# Fitting a nanobody to a master regulator for biofilm formation

The nanobody covers a helical surface where isoleucines and valines lie among glutamines and acidic side chains. That surface belongs to the target, the master regulator for biofilm formation from Paenibacillaceae, and the sequence shown may be just one domain of it.

Target sequence: MEHFTNTEMVVREDILAKTKELAQLLTTSTEVQFYQQAERQIATNEHIQTLISAIKKKQKEIVAFEKFDNEVMVKKIEKEIEDLQDELDNIPIVREFQQSQVDINYQLQLVMSVIRDTIADKINVEAGETPPPSTCSE

Starting nanobody: EVQLVESGGGVVQPGGSLRLSCVASRISYSSYRMAWYRQTPGNQRDWLATIKPAGTTKYADSVKGRFTVSRDNAKNTVYLQMNSLRPEDTALYYCRDESHDYWGQGTLVTVSS

Modelled complex:
């Protein structure tokens, strides 16, 4: 015998629909549009793609040397990857792309915190006057 | 600038399981040594597990046999599979890039009846 009802499915469907509306709104944000523009420029930039390919190739090499326990070569290749990564990170469109990811993640964290705080307010009101513990902050 | 983002935390009953993920905000992010840590209020962060690109792992004795760290190099993602969870596993869980000393903001795991 099933323990859930059609009422529970309707409520979840309504929440899902609102979640999809929120997601669609978030995709129109300036941060997401910057991400998409930067991504297109990165995909067509030969120098950037050469750096990305070089990093990926060296990461595969590191796997091989790790399997052979060759720590000297691992450290050497780590340094080469760091140098390539630094060169990549100093390209302005790459920096903008990476910043847009940080900005999008921050937006998602804000949205999630608003949802979390709203739910917590309802829980605190039902449980009484106990405020959130201050001793758990870092 | 690199941001490590953990996800997959939540509330689970004792004996339950959770899978945490860690991703970075950097193109073709490559880190030789990735690790998981956890922190309870008033304590320092405790090391749990480390993983290298070929899958070489190390575990703290407190989680050995219950937790499994893995990585998908193509997706630049590190995972922590947590099984047989106990109330003492309740903590804020952090991903760390030990090669570059970057930390995530953490994801909360609560193990409670």
């Amino acid at each position: 015998m099933e323990h859930f009802t059609n009422t529970e499915m309707v409520v979840r469907e309504d929440i899902l629909a609102k979640t999809k509306e929120l997601a669609q709104l978030l995709t129109t944000s300036t941060e997401v549009q910057f991400y998409q523009q930067a991504e297109r420029q990165i995909a067509t930039n030969e120098h950037i793609q050469t750096l990305i390919s070089a990093i990926k190739k060296k990461q595969k090499e590191i796997v091989a040397f790790e399997k052979f326990d060759n720590e000297v070569m691992v450290k050497k290749i780590e340094k080469e990857i760091e140098d390539l990564q630094d060169e990549l990170d100093n390209i302005p469109i790459v920096r903008e792309f990476q910043q847009s990811q940080v900005d999008i993640n921050y937006q998602l964290q804000l949205v999630m915190s608003v949802i979390r705080d709203t739910i917590a307010d309802k829980i605190n009101v039902e449980a009484g006057e106990t405020p959130p513990p201050s001793t758990c902050s870092e | 600038e690199v941001q490590l983002v953990e996800s997959g935390g939540g509330v689970v009953q004792p004996g339950g399981s959770l899978r945490l993920s860690c991703v970075a905000s950097r193109i073709s992010y490559s880190s030789y040594r990735m690790a998981w840590y956890r922190q309870t209020p008033g304590n320092q962060r405790d090391w749990l597990a480390t993983i290298k690109p070929a899958g070489t792992t190390k575990y703290a004795d407190s989680v050995k046999g219950r937790f499994t760290v893995s990585r998908d190099n193509a997706k630049n993602t590190v995972y922590l599979q947590m099984n047989s969870l106990r109330p003492e596993d309740t903590a804020l869980y952090y991903c760390r890039d030990e090669s570059h000393d970057y930390w995530g903001q953490g994801t909360l795991v609560t193990v409670s009846s």

Every structure and outcome here is a computational view of the interface, not a laboratory measurement. Numbering is sequential along each chain, with no antibody scheme.

At the start, the binder's CDR1 loop sets Ile27 against target Ile42, Ile52, Leu88, Val94 and Phe97, while CDR2 gathers around target Glu66. All mutations are in the binder, and each variant is built on and compared with the incumbent, the best design so far.

## What comes of glutamate in place of Arg26 and glycine in place of Ser99?

Prediction: The pair is computed to be strongly unfavorable. Binder Arg26 forms a salt bridge with target Asp89 and lies against Gln85 and Gln98, while binder Ser99 only grazes target Glu78. The variant cannot be placed reliably, but an acid facing Asp89 would plausibly turn attraction into repulsion.

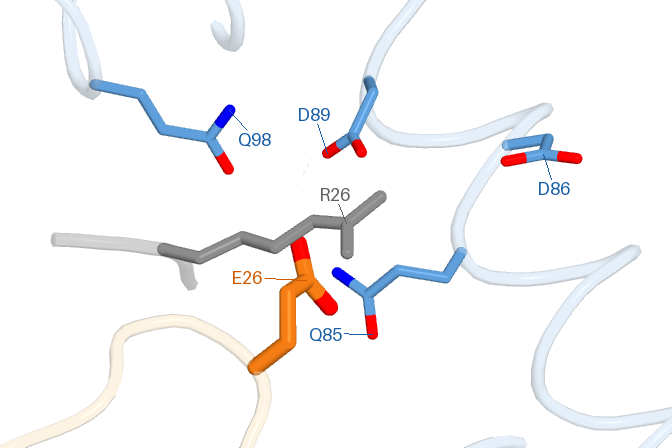
Glutamate (orange) in place of Arg26 (gray), with target Gln85, Asp89 and Gln98 in blue. Throughout, dashed lines are the polar contacts of just the one model drawn; the description keeps to bonds found in a majority of the models.

## How about leucine in place of Arg26 and arginine in place of Lys52?

Prediction: This variant, too, is computed to be strongly unfavorable, and it has no dependable binding geometry. Leucine cannot form the salt bridge to target Asp89, whereas arginine preserves the charge of binder Lys52 beside target Glu66. Position 26 is therefore the likelier cause, though neither mutation is tested alone.

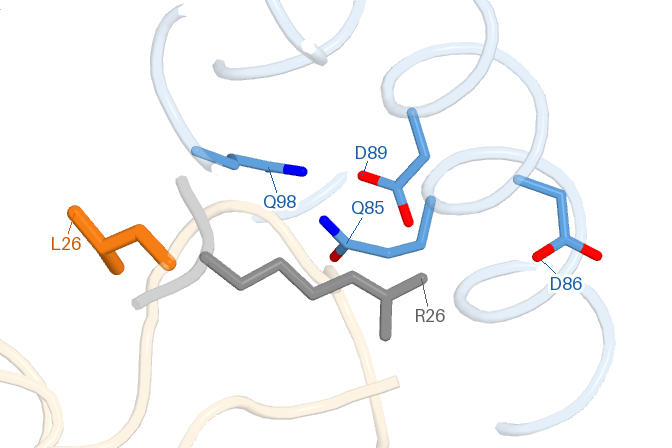
Leucine in place of Arg26, overlaid on the incumbent's pose near target Gln85, Asp89 and Gln98.

## What follows from threonine in place of Ser30 and glycine in place of Ser99?

Prediction: Together they are computed to be highly unfavorable. Binder Ser30 just brushes target Gln59, Ile81 and Gln85, and binder Ser99 is equally marginal at target Glu78. Such faint contacts do not explain why the variant no longer docks convincingly.

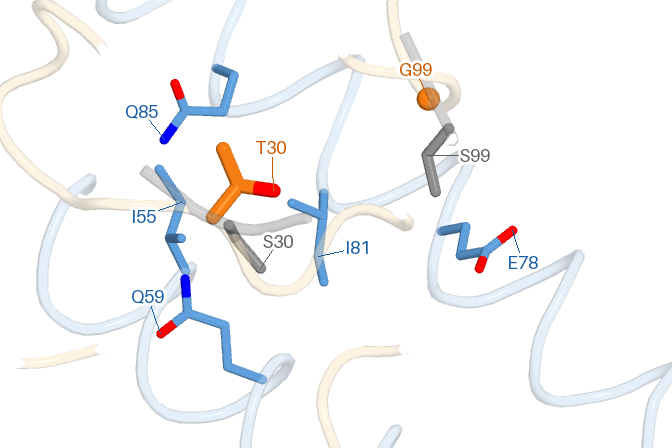
Threonine in place of Ser30 and glycine in place of Ser99, with target Gln59, Glu78, Ile81 and Gln85.

## What do lysine in place of Arg26 and valine in place of Ser28 do?

Prediction: The change is computed to be favorable, and this variant becomes the incumbent. Binder Lys26 keeps the salt bridge to target Asp89 and the contact with Gln98, but leaves Gln85. Binder Val28 rests on target Ile55, as serine does, and takes over from binder Ile27 a backbone hydrogen bond to target Gln85. Valine's nonpolar branches probably suit an isoleucine better than a hydroxyl does, although either mutation could supply the gain.

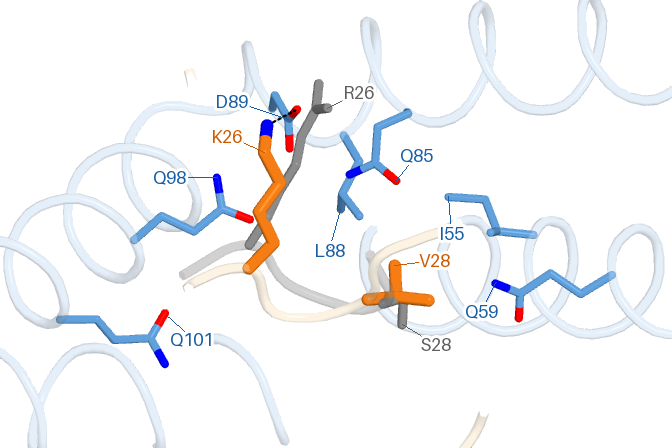
Lysine in place of Arg26 and valine in place of Ser28, with target Ile55, Gln85, Asp89 and Gln98.

## What happens with histidine in place of Tyr32 and asparagine in place of Lys52?

Prediction: The result is computed to be strongly unfavorable. In the incumbent, Tyr32 lies against target Ile62 and Val74, and binder Lys52 against target Glu66. The variant's placement is too uncertain to show new contacts. A smaller, more polar ring may cover the nonpolar pair poorly, and asparagine removes a positive charge beside an acid.

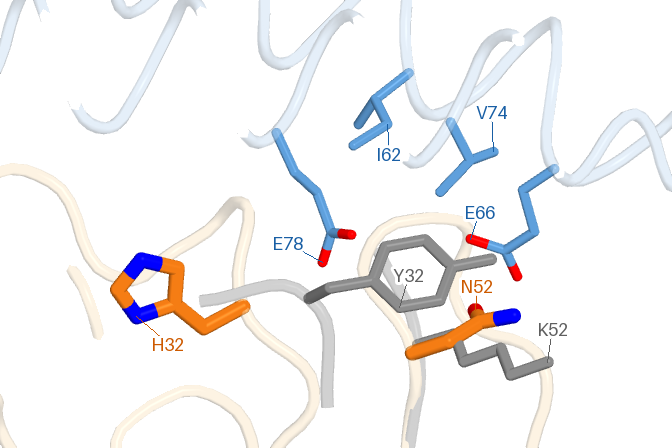
Histidine in place of Tyr32 and asparagine in place of Lys52, overlaid on the incumbent's pose near target Ile62, Glu66 and Val74.

## How do leucine in place of Pro53 and glycine in place of Ala54 fare?

Prediction: These mutations are computed to be favorable, and both carry forward. Binder Leu53 retains proline's contact with target Ile62 and also reaches Gln59. Binder Gly54 gives up alanine's packing against target Val63, Glu66 and Lys67 but keeps the backbone hydrogen bond to Glu66. Removing proline and adding glycine both loosen a backbone, which may help CDR2 settle against the helix.

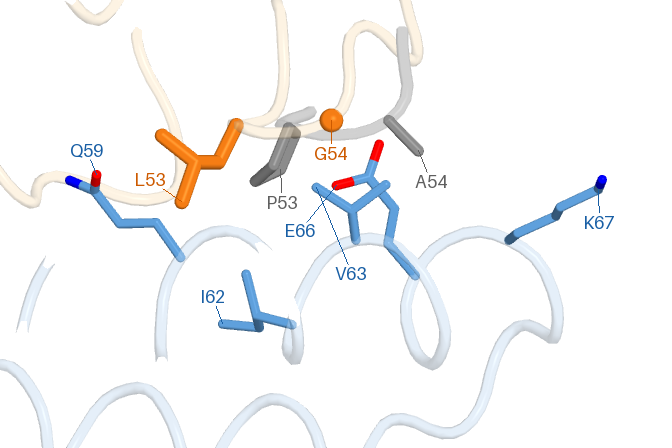
Leucine in place of Pro53 and glycine in place of Ala54, with target Gln59, Ile62, Val63 and Glu66.

## What about threonine in place of both Ser30 and Gly54?

Prediction: The double mutation is computed to be unfavorable. Where serine hardly engages, binder Thr30 meets target Ile81 and hydrogen-bonds to Gln85. Binder Thr54 adds contact with target Ile62 and Val63 and still bonds to Glu66. Around that glutamate, binder Lys52 trades packing for a salt bridge, and binder Thr56 loses its backbone hydrogen bond. The rearrangement may cost more than the added contacts return.

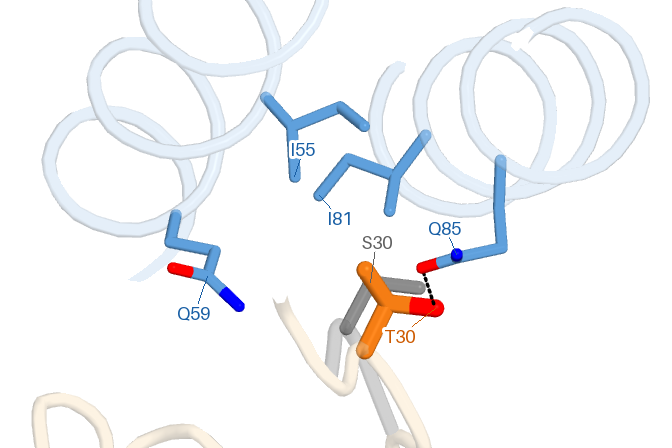
Threonine in place of Ser30, with target Ile55, Gln59, Ile81 and Gln85.

## What comes of glutamine in place of Arg33 and leucine in place of Gly54?

Prediction: This combination is computed to be highly unfavorable, with no trustworthy pose. Binder Arg33 only skims target Glu71, while the backbone of binder Gly54 bonds to target Glu66. Leucine may crowd that close approach or restrict the turn of the loop.

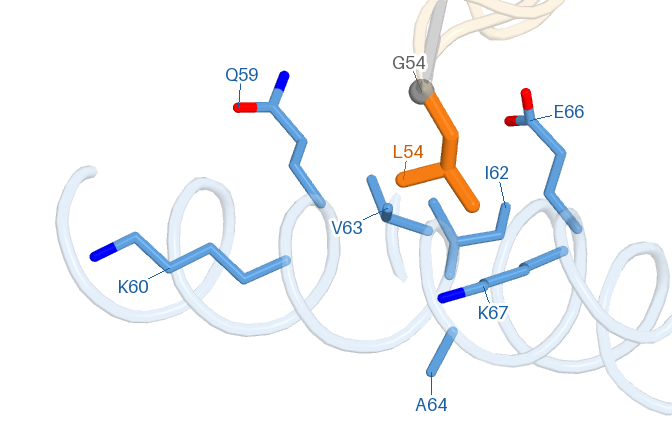
Leucine in place of Gly54, overlaid on the incumbent's pose near target Ile62, Val63, Glu66 and Lys67.

## What do methionine in place of Tyr29 and tyrosine in place of Leu53 do?

Prediction: Their joint effect is computed to be unfavorable. Binder Tyr29 scarcely reaches target Gln59 and Gln85, whereas Met29 makes a backbone hydrogen bond to Gln59. Binder Tyr53 also bonds to target Gln59 and touches Val63, but gives up leucine's contact with Ile62. Elsewhere, binder Arg33 gains a salt bridge to target Glu78, and binder Val28 loses its backbone bond to target Gln85. The new polar contacts apparently do not repay these losses.

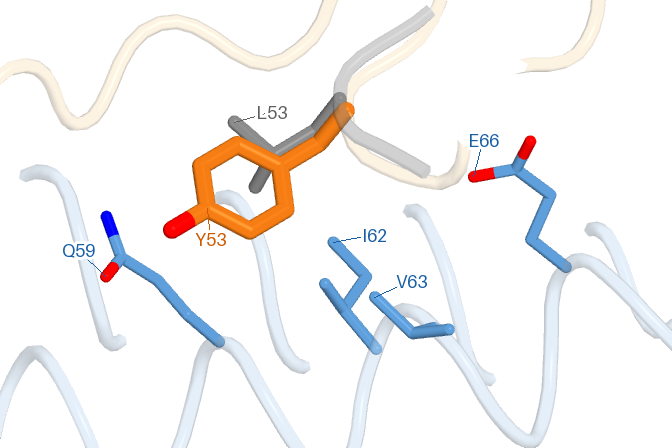
Tyrosine in place of Leu53, with target Gln59, Ile62, Val63 and Glu66.

## How about valine in place of Tyr32 and tyrosine in place of Lys52?

Prediction: Against the incumbent, this is computed to be unfavorable. Binder Tyr32 spans target Ile62, Glu66, Val74 and Glu78, but the shorter valine reaches only Ile62 and Glu78. Binder Tyr52 leans on target Glu66 as lysine does, yet binder Thr56 loses its hydrogen bonds there. Binder His100 gains contact with target Glu82, seemingly too little to compensate.

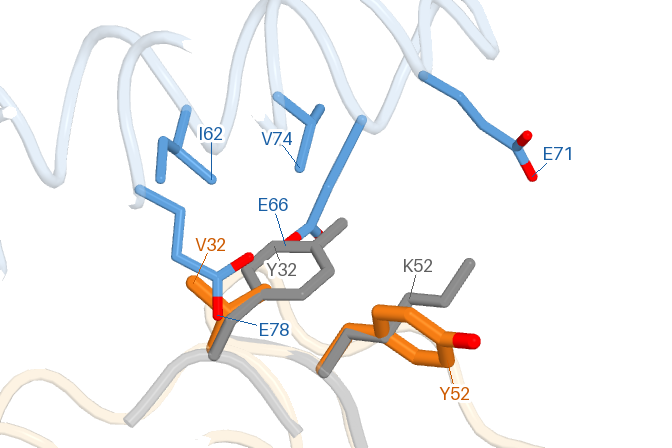
Valine in place of Tyr32 and tyrosine in place of Lys52, with target Ile62, Glu66, Val74 and Glu78.

## What happens with leucine in place of Tyr29 and arginine in place of Gly54?

Prediction: The variant is computed to be strongly unfavorable, and its position on the target is unresolved. Binder Tyr29 has only glancing contact with target Gln59 and Gln85. Suspicion falls more on the long arginine, which may not fit where binder Gly54 bonds to target Glu66, though Tyr29 could also help shape CDR1.

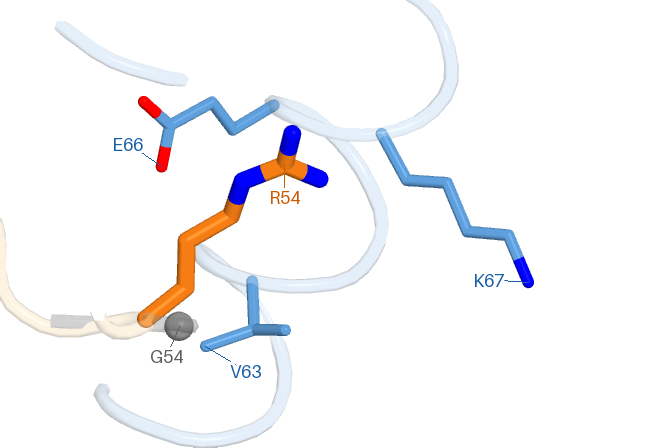
Arginine in place of Gly54, with target Val63, Glu66 and Lys67.

## What follows from asparagine in place of both Arg33 and Gly54?

Prediction: The two asparagines are computed to be unfavorable. Binder position 33 loses its faint touch on target Glu71. Binder Asn54 hydrogen-bonds to target Glu66 and adds packing there and on Ile62. However, binder Lys52 loses its packing against that glutamate, binder Thr56 its backbone bond to it, and binder Ser99 a hydrogen bond to target Glu78. As with threonine, a side chain at 54 seems to gain contacts at its neighbors' expense.

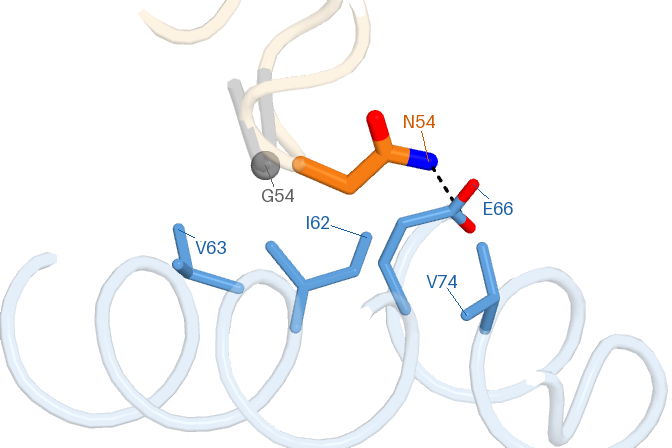
Asparagine in place of Gly54, with the incumbent overlaid on the new pose near target Ile62, Val63 and Glu66.

## How do glycine in place of Leu53 and glutamate in place of Gly55 fare?

Prediction: They are computed to be unfavorable by a wide margin. Binder Gly53 forfeits leucine's packing against target Gln59 and Ile62, merely grazing Val63 and Glu66. Binder Glu55 finds no lasting partner, and since the glycine it replaces brushes target Glu66, charge repulsion is plausible. Hydrogen bonds from binder Val28 to target Gln85 and from binder Ser99 to target Glu78 also vanish.

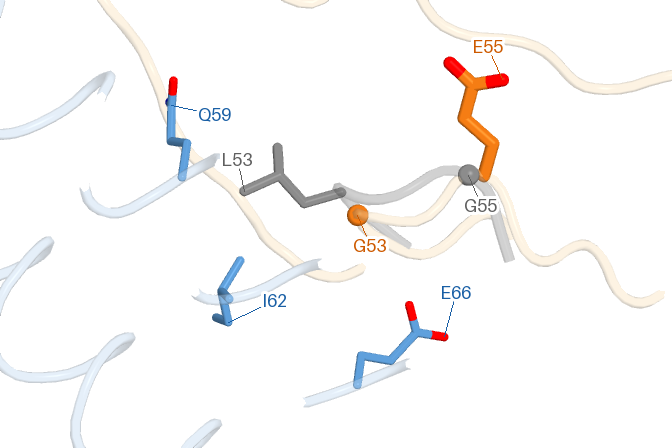
Glycine in place of Leu53 and glutamate in place of Gly55, with target Gln59, Ile62 and Glu66.

## What about tyrosine in place of Gly55 and glutamate in place of Lys58?

Prediction: This pair is computed to be favorable and joins the incumbent. Where glycine only brushes target Glu66, binder Tyr55 forms a backbone hydrogen bond to it and rests against target Val63. Binder position 58 makes no stable contact before or after, and binder Ser99 loses its bond to target Glu78. Covering the nonpolar valine is a likely benefit, but the charge reversal at 58 may also contribute.

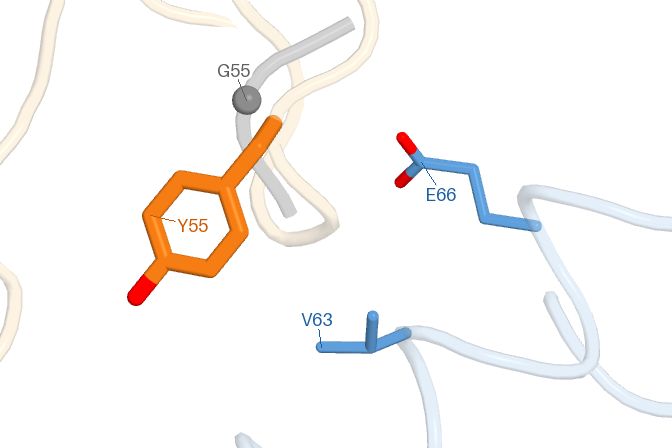
Tyrosine in place of Gly55, with target Val63 and Glu66.

## What do alanine in place of Val28 and phenylalanine in place of Tyr32 do?

Prediction: Trimming both side chains is computed to be unfavorable. Binder Ala28 touches target Ile52 as well as Ile55, while the backbone bond to target Gln85 returns to binder Ile27. Lacking a hydroxyl, binder Phe32 loses tyrosine's hydrogen bond to target Glu66 and leaves Ile62 and Val74, lying against Glu78, Ile81 and Glu82. Binder Ile27 also swaps target Val94 for Leu88. The hydroxyl may help hold the ring, and with it CDR1, in position.

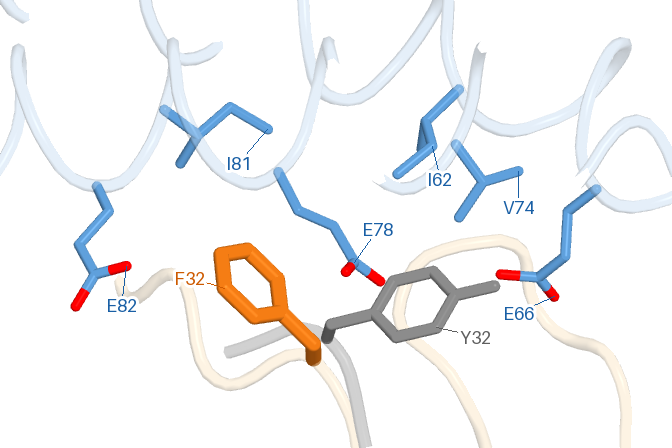
Phenylalanine in place of Tyr32, with target Ile62, Glu66, Val74, Glu78, Ile81 and Glu82.

## What comes of tyrosine in place of Ser30 and proline in place of Leu53?

Prediction: The outcome is computed to be unfavorable, and the nanobody shifts on the target. Binder Tyr30 exchanges serine's hydrogen bond to target Gln59 for one to Glu78, and presses against Ile62 and Ile81. Binder Pro53 makes only marginal contacts where leucine covers target Gln59 and Ile62. Binder Tyr32 loses its contact with target Ile62 and its bond to Glu66, perhaps displaced by the new ring. Gains elsewhere, such as binder Val5 meeting target Asn105, appear insufficient.

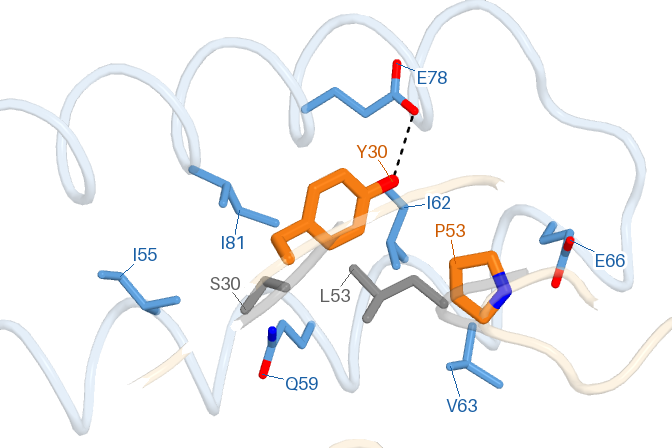
Tyrosine in place of Ser30 and proline in place of Leu53, with target Gln59, Ile62, Glu78 and Ile81.

## Which design comes out on top?

The best design has lysine in place of Arg26, valine in place of Ser28, leucine in place of Pro53, glycine in place of Ala54, tyrosine in place of Gly55 and glutamate in place of Lys58. It is computed to be far more favorable than the start, and its interface is predicted with confidence.

Final nanobody: EVQLVESGGGVVQPGGSLRLSCVASKIVYSSYRMAWYRQTPGNQRDWLATIKLGYTTEYADSVKGRFTVSRDNAKNTVYLQMNSLRPEDTALYYCRDESHDYWGQGTLVTVSS

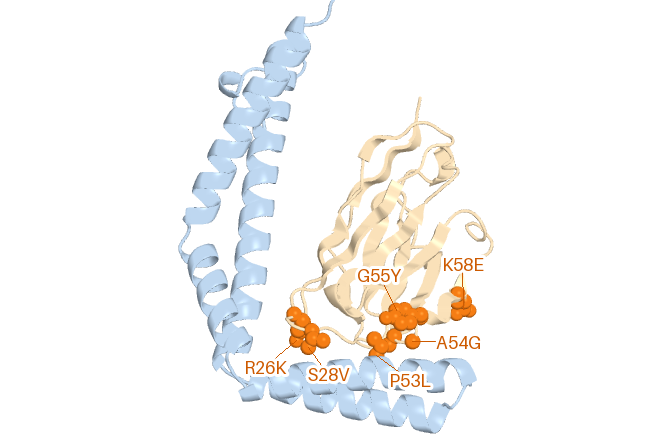
The whole final complex, with the target pale blue, the binder pale orange and the side chains that differ from the start as orange spheres.

## What does this target want from a binder?

The predictions favor an interface carried by CDR1 and CDR2, supported by binder Gln3 and Ser25 against target Gln101, Val102 and Asn105, and by binder His100 at target Glu82. Because the mutations come in pairs, preferences at single positions are inferences.

In CDR1, they favor a positive charge at 26 facing target Asp89, isoleucine at 27 in the hydrophobic patch around target Phe97, and valine at 28 on target Ile55. A small serine at 30 suits target Gln59, and tyrosine at 32 both covers target Ile62 and Val74 and bonds to Glu66.

In CDR2, they favor leucine at 53 against target Gln59 and Ile62, glycine at 54, and tyrosine at 55 over target Val63. This leaves binder Lys52, Thr56 and the loop's backbone surrounding target Glu66.

The predictions argue against removing the binder's positive charge at 26, enlarging 30 or 54, replacing Tyr32 or Leu53, and putting an acid at 55 or glycine at 99. Extra contacts appear to be a poor trade when they disturb the hydrogen bonds around target Glu66.